Side-chain recognition of Beta-Ig-H3/fasciclin by a minibinder

The target is Beta-Ig-H3/fasciclin from Chroococcidiopsis thermalis.

Target sequence: MGRNSNVSQTTPNTQTPQTSGTTAANNLVAVATSNQSFSTLTSLLKATGLAESLQKRGPYTVFAPTNEAFAALPQGILKKLQQPENSEVLMQILMYHLVPGQQTAKQLSAGELETLADRPVNIQIDPNGNQISVNDARVIQSNIQASNGIIHAVNEVLLPPNLDLSQLQ

Starting binder sequence: LDLYEELIKNLSPEQKRRFLKKIRKMDRFYRKFIRQQRKYHPGSGGDEDEDIEELERMWKKRNERYLKLLRQ

The two are predicted to dock like this:
């Protein structure tokens, strides 16, 4: 009578996908709010009043900076952007992350992509299709589905090209 | 309270005056944002106009709350 051999549990490279409350029934704000990686983004969207539009309108593609992306801003910039007197600059920055229409990672094409800030971002796709960049930011998680659009997480905050952060109060 | 409402309560009188001067500029910018949404969703129909009117009402109420806090 042989003993049962336990097969070794190999835990190969387990990529634990970020668990979110993602369903097609939740709007972009609800999906972003359910993910702690976007807590800074959602706070800023609510503060500026843009969250209400993202709840009611669409479809949009959102290039969503993570909390780490906001932390990578030059020292003191996030704190200044959170001040009410800088709200119009913050709104311009946030709108630069919003693209009309729903575009999956597969649907994105290299080149200019118009945003709600009336300034394009530049999409770059490596030859293997494995890495998508938006300006200098890298898409680190794509195709986060919402009922009124889609979210692509990025590792840096997108800054409009003519925006001078030295103007912050 | 949203982030700005919380911050406004703690502003100095000088900081409140600076924000008051910017609130018209903020309002014009948000209204421009709302108009641009029509540009990107042509042909959506009448329900789109109701959503835009509601967003404008919500924005107006938000500004009224800011003005009330700035008077304190």
């Amino acid at each position: 009578m042989g003993r049962n051999s336990n097969v070794s549990q190999t835990t190969p490279n387990t990529q634990t996908p970020q668990t979110s409350g993602t369903t097609a029934a939740n709007n972009l704000v609800a999906v972003a709010t359910s993910n702690q990686s976007f807590s800074t983004l959602t706070s800023l969207l609510k503060a500026t009043g843009l969250a209400e539009s993202l709840q009611k309108r669409g479809p949009y593609t959102v290039f969503a900076p993570t909390n780490e992306a906001f932390a990578a801003l030059p020292q003191g910039i996030l704190k200044k952007l959170q001040q009410p007197e800088n709200s119009e600059v913050l709104m311009q920055i946030l709108m630069y992350h919003l693209v009309p229409g729903q575009q999956t990672a597969k649907q994105l094409s290299a080149g200019e992509l118009e945003t709600l800030a009336d300034r394009p971002v530049n999409i770059q796709i490596d030859p293997n299709g494995n890495q998508i960049s938006v300006n200098d930011a890298r898409v680190i998680q794509s195709n986060i589905q919402a009922s009124n659009g889609i979210i692509h997480a990025v590792n840096e905050v997108l800054l409009p090209p003519n925006l001078d952060l030295s103007q912050l109060q | 309270l949203d982030l700005y409402e919380e911050l406004i309560k703690n502003l100095s009188p000088e900081q409140k005056r600076r924000f008051l001067k910017k609130i018209r500029k903020m309002d014009r910018f948000y209204r421009k944002f709302i108009r641009q949404q029509r540009k990107y969703h042509p042909g959506s129909g009448g329900d789109e106009d109701e959503d835009i009117e509601e967003l404008e009402r919500m924005w107006k109420k938000r500004n009224e709350r800011y003005l009330k806090l700035l008077r304190q």

All structures and binding effects described here are predicted by computation, and none has been measured in a laboratory.

1. The L3→R + I8→V + R62→Y candidate is predicted to bind far more weakly than the starting design, which remains the reference. In the binder's third helix, R62 hydrogen-bonds to the backbone of target K46 and A47 and forms a salt bridge with E52. Tyrosine lacks the charged group behind these contacts. The first helix may also suffer, since binder L3 rests on target A47 and I8 grazes P84.

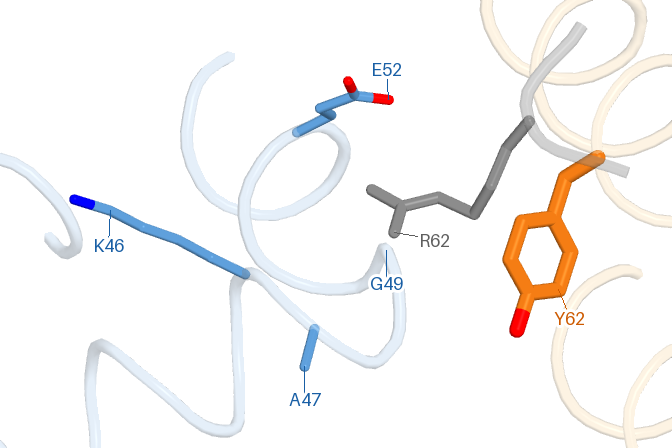
R62→Y beside target K46, A47, G49 and E52, with the old side chain in gray, the new one in orange and target residues in blue. These views use one predicted model apiece and draw its polar contacts as dashes; the text follows the consensus of the predictions, so the two can differ.

2. If M26→F + Q36→M + I52→K is introduced, predicted binding is severely compromised, so the reference stands. Binder M26 lies against target S87, Q36 hydrogen-bonds to D118, and I52 leans on R57. The candidate cannot be placed reliably on the target. Plausible causes include a rigid ring beside the small S87 and a positive charge beside R57.

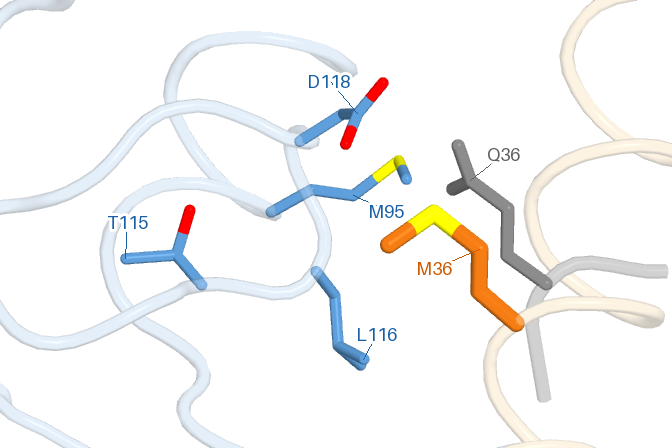
Q36→M with target M95, T115, L116 and D118.

3. As a result of F33→V + Y40→I + H41→Q, much of the computed affinity is lost, and the candidate is dropped. F33, in the binder's second helix, sits among target L50, S53, M95 and L116. Binder Y40 covers target P100 and L116, while H41 bonds to the backbone of G58. The shorter, beta-branched valine and isoleucine may leave this largely nonpolar surface poorly covered.

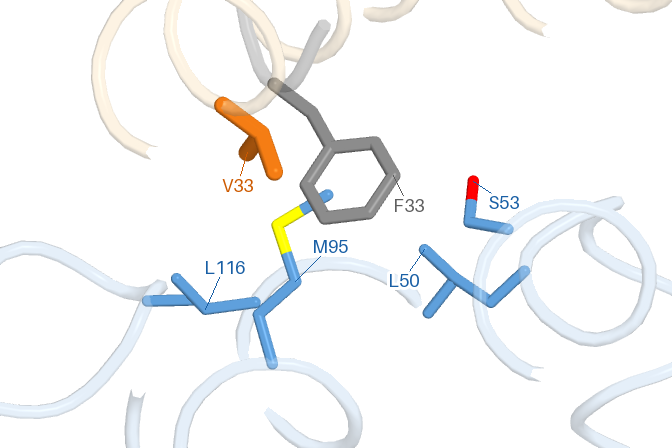
F33→V with target L50, S53, M95 and L116.

4. Where Q36→N + L55→F is made, predicted affinity falls steeply, and neither mutation is kept. Asparagine retains the amide of binder Q36 but may fall short of target D118. Binder L55 fits against target E52, S53, K56 and R57, where a phenyl ring could be too bulky. Without a dependable model of the complex, both explanations remain open.

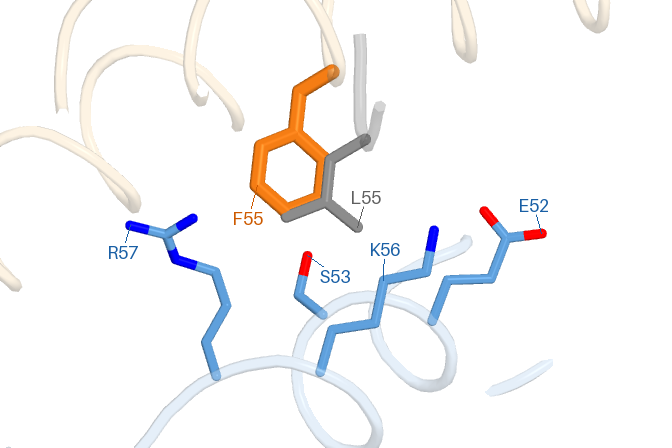
L55→F with target E52, S53, K56 and R57.

5. For F29→H + Q37→L + E54→P, the predicted binding outlook is negative, and the reference is unchanged. Histidine brings polarity to the binder's contact with target M91, Q92 and M95. Leucine cannot reproduce the hydrogen bonds from binder Q37 to target S53, R57 and Y60. Proline forfeits a salt bridge to target K56 and may distort the third helix. Any of these could account for the loss.

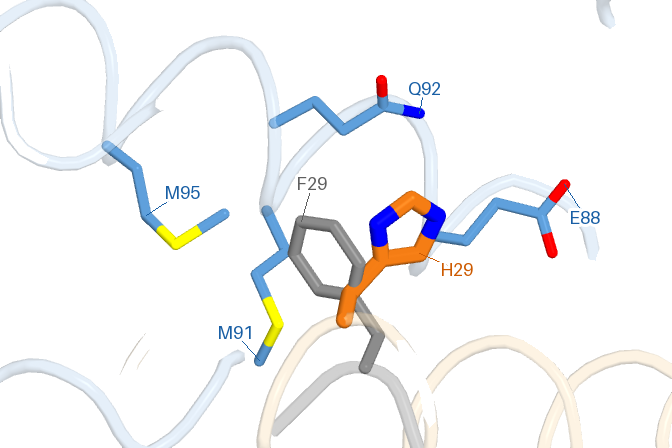
F29→H with target E88, M91, Q92 and M95.

6. The D2→E + F33→L candidate underperforms the reference in modelled binding and is set aside. Binder D2 has no lasting contact with the target, so suspicion falls on position 33. Leucine is still hydrophobic, but probably spans target L50, M95 and L116 less fully than the broad ring does.

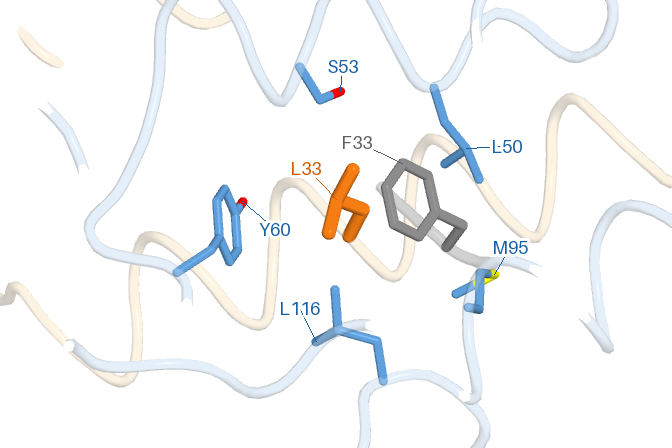
F33→L with target L50, S53, Y60, M95 and L116.

7. If F19→M + K32→F + R62→E is made, binding is expected to suffer badly, and the starting design is retained. Binder F19 rests on target P84, and K32 only brushes D118. Glutamate at position 62 cannot donate arginine's hydrogen bonds to the target backbone, and it would face the like charge of E52. This reversal is a likely contributor, although it is not tested alone.

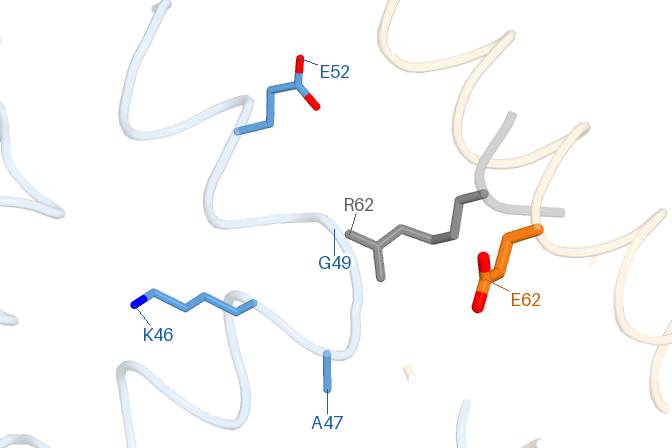
R62→E with target K46, A47, G49 and E52.

8. As a result of K22→S + M26→Q, a great deal of predicted affinity is gained, and this candidate becomes the reference. Binder K22 lies along target E85 and bonds to its backbone, whereas S22 hydrogen-bonds to S87 and the backbone of E88. One helical turn along, Q26 adds a hydrogen bond to methionine's contact with target S87 and also meets E88 and M91. The pair seems to suit the polar groups on this target helix. Elsewhere, binder W59 and R62 gain contact with target G49 and T48, respectively, while the losses include the bond from Y30 to target G49 and the salt bridge from R62 to E52.

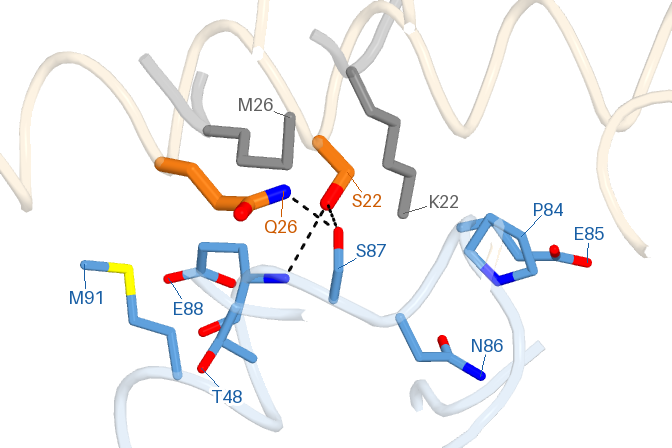
K22→S + M26→Q with target T48, P84, E85, N86, S87, E88 and M91.

9. Where F29→L + E48→N is made, computed affinity climbs, and both mutations are carried forward. In the reference, binder F29 now reaches only target Q92, whereas L29 touches M91, Q92 and M95, suggesting that the smaller side chain settles better against the methionines. Binder N48 trades a salt bridge with target R57 for a hydrogen bond made through its own backbone. The share due to each mutation is unknown.

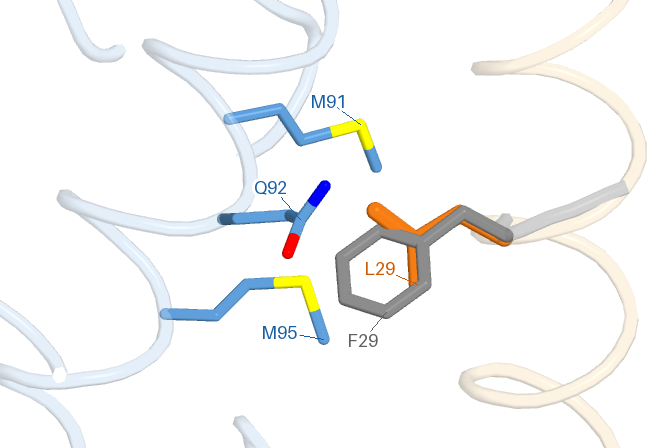
F29→L with target M91, Q92 and M95.

10. For Y30→V + D51→Q, the predicted binding outlook is strongly negative, and the reference holds. Binder V30 still touches target M91, as tyrosine does, and Q51 replaces a salt bridge to target R57 with a hydrogen bond. Nearby, binder L55 loses contact with target K56. Weaker charge pairing or valine's poor helix propensity may matter, but these modest contact changes do not fully explain so large a loss.

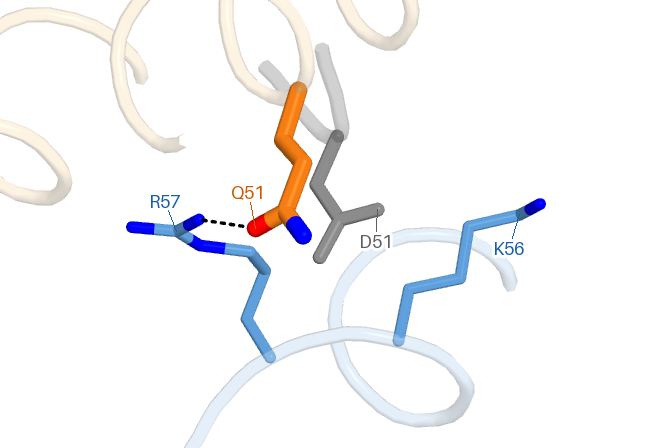
D51→Q with target K56 and R57.

11. The L3→M + E54→D candidate roughly parallels the reference in predicted binding and is not adopted. Binder M3 keeps leucine's contacts with target A47 and Q82 and extends to L44. The shorter D54 gives up the salt bridge to target K56 and scarcely reaches it. Either both changes matter little or they offset each other.

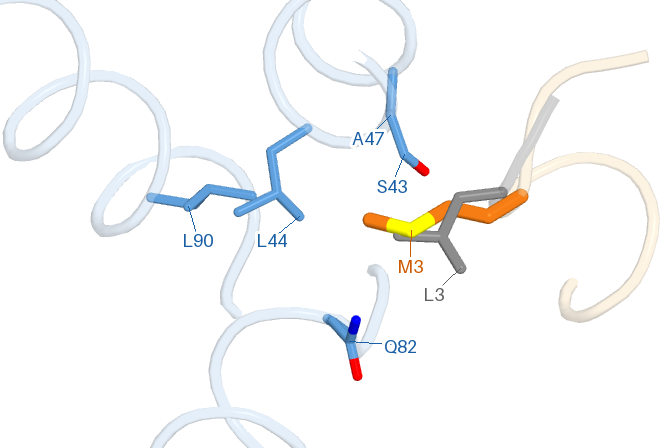
L3→M with target S43, L44, A47, Q82 and L90.

12. If F33→Y + L55→M is introduced, modelled binding is greatly impaired, and the candidate is discarded. Although both mutations look conservative, no trustworthy bound arrangement emerges. Tyrosine may force a hydroxyl among target L50, M95 and L116, where it would be costly to bury. Flexible methionine may fit the target surface from E52 to R57 less snugly than leucine.

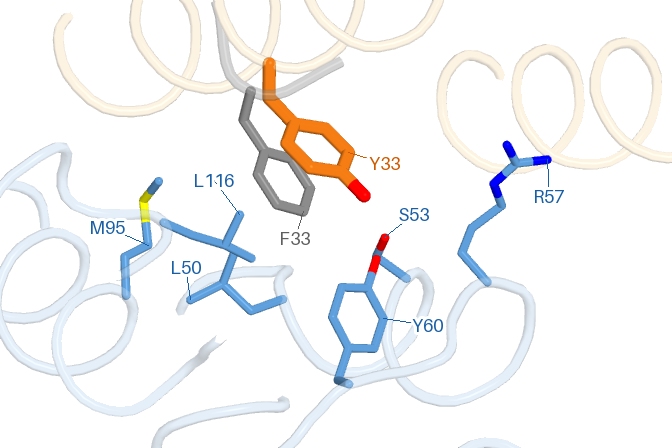
F33→Y, superimposed on the reference pose, with target L50, S53, R57, Y60, M95 and L116.

13. As a result of L3→I + Q26→R, predicted affinity is neither appreciably gained nor lost, so the reference stays. Binder I3 preserves the contacts with target A47 and Q82. R26 still lies across target S87, E88 and M91 but loses the hydrogen bond to S87, while binder R62 regains its salt bridge with target E52. Glutamine's hydrogen bond thus appears dispensable here, perhaps because other contacts compensate.

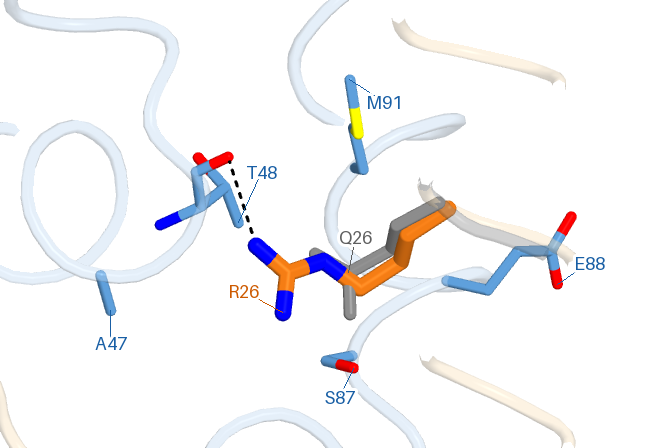
Q26→R with target A47, T48, S87, E88 and M91.

14. Where L3→V + L11→Y + D47→S is made, expected affinity rises, giving a new reference. In the loop after the binder's first helix, L11 touches only target P84. Y11 keeps that contact and both lies against and hydrogen-bonds to E85, while binder I8 also settles on P84. V3 lets go of target A47 and Q82, and binder position 47 makes no persistent contact before or after. Tyrosine is therefore the likeliest source of the gain, though its effect is not isolated.

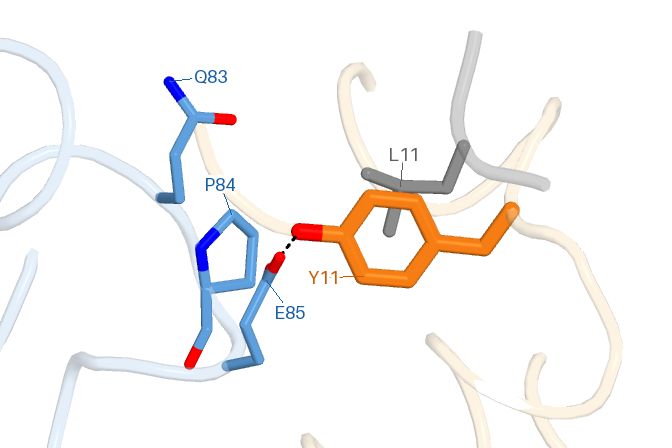
L11→Y with target Q83, P84 and E85.

15. For R18→Y + K25→F + D51→Y, the computed binding outlook is very poor, and none of the mutations is kept. Binder R18 contacts target E85 and bonds to Q169, K25 lies on E88, and D51 now just grazes K56 and R57. Each mutation replaces a charge near oppositely charged target residues with a bulky ring. Lost electrostatic attraction or crowding may explain why the candidate finds no convincing placement.

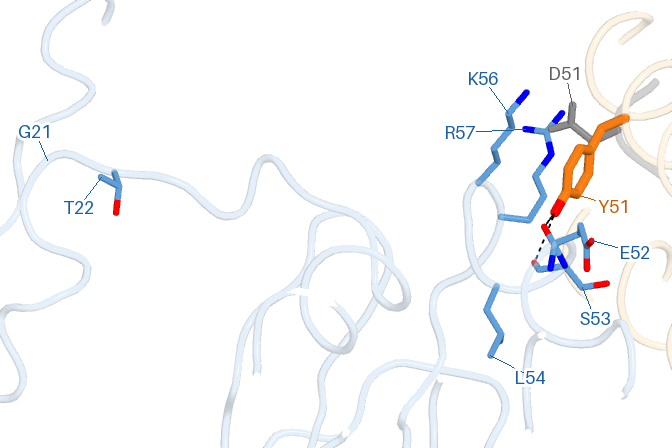
D51→Y with nearby target residues, including E52, S53, K56 and R57.

16. The L7→M + Q36→L + H41→L candidate outperforms the reference in predicted binding and replaces it. Binder M7 reaches target Q83 as well as P84. Q36 by now hardly meets target L116 and D118, whereas L36 rests against both. L41 gives up histidine's hydrogen bond to target G58, but covers G58, Y60 and P100 and bonds to R57 through its backbone. Binder F33, Q37 and Y40 also gain contacts, suggesting closer packing across this region. The earlier losses involving positions 36 and 41 may therefore reflect the particular substitutes or their accompanying mutations.

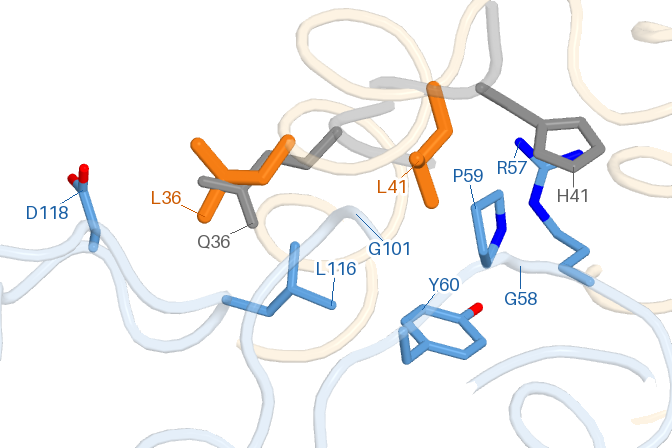
H41→L + Q36→L with target R57, G58, P59, Y60, G101, L116 and D118.

Candidate 16 is the best design overall, with a confidently modelled interface and far better predicted binding than the start. It carries L3→V + L7→M + L11→Y + K22→S + M26→Q + F29→L + Q36→L + H41→L + D47→S + E48→N.

Final binder sequence: LDVYEEMIKNYSPEQKRRFLKSIRKQDRLYRKFIRLQRKYLPGSGGSNDEDIEELERMWKKRNERYLKLLRQ

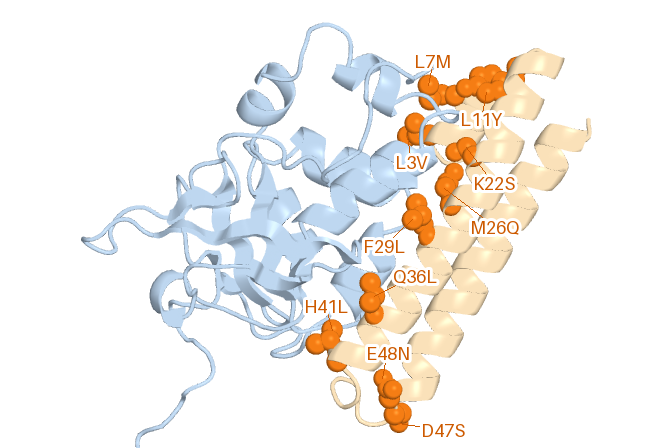
The final complex, with the target in pale blue, the binder in pale orange and the side chains that differ from the start as orange spheres.

The predictions favor an interface carried by the binder's second helix, although every preference is inferred from mutations made in groups. At its center, F33 meets target L50, M95, L98 and L116, and Q37 hydrogen-bonds to S53, R57 and Y60. Leucines at binder positions 29, 36 and 41 extend the packing alongside Y30 and Y40. Facing target S87 and E88, polar side chains are favored: serine at 22, and glutamine or arginine at 26. On the flanks, the favored design places M7, Y11 and F19 around target P84, L55 against E52, S53 and R57, and R62 at the backbone of A47 and T48. Binder position 3 accepts several aliphatic residues.

The predictions disfavor combinations that shrink binder F33 or add a hydroxyl to it, replace L55 or R62, or put proline in the third helix. They also caution against removing the acidic D51 near target R57, and against exchanging the binder's peripheral charges for aromatic rings.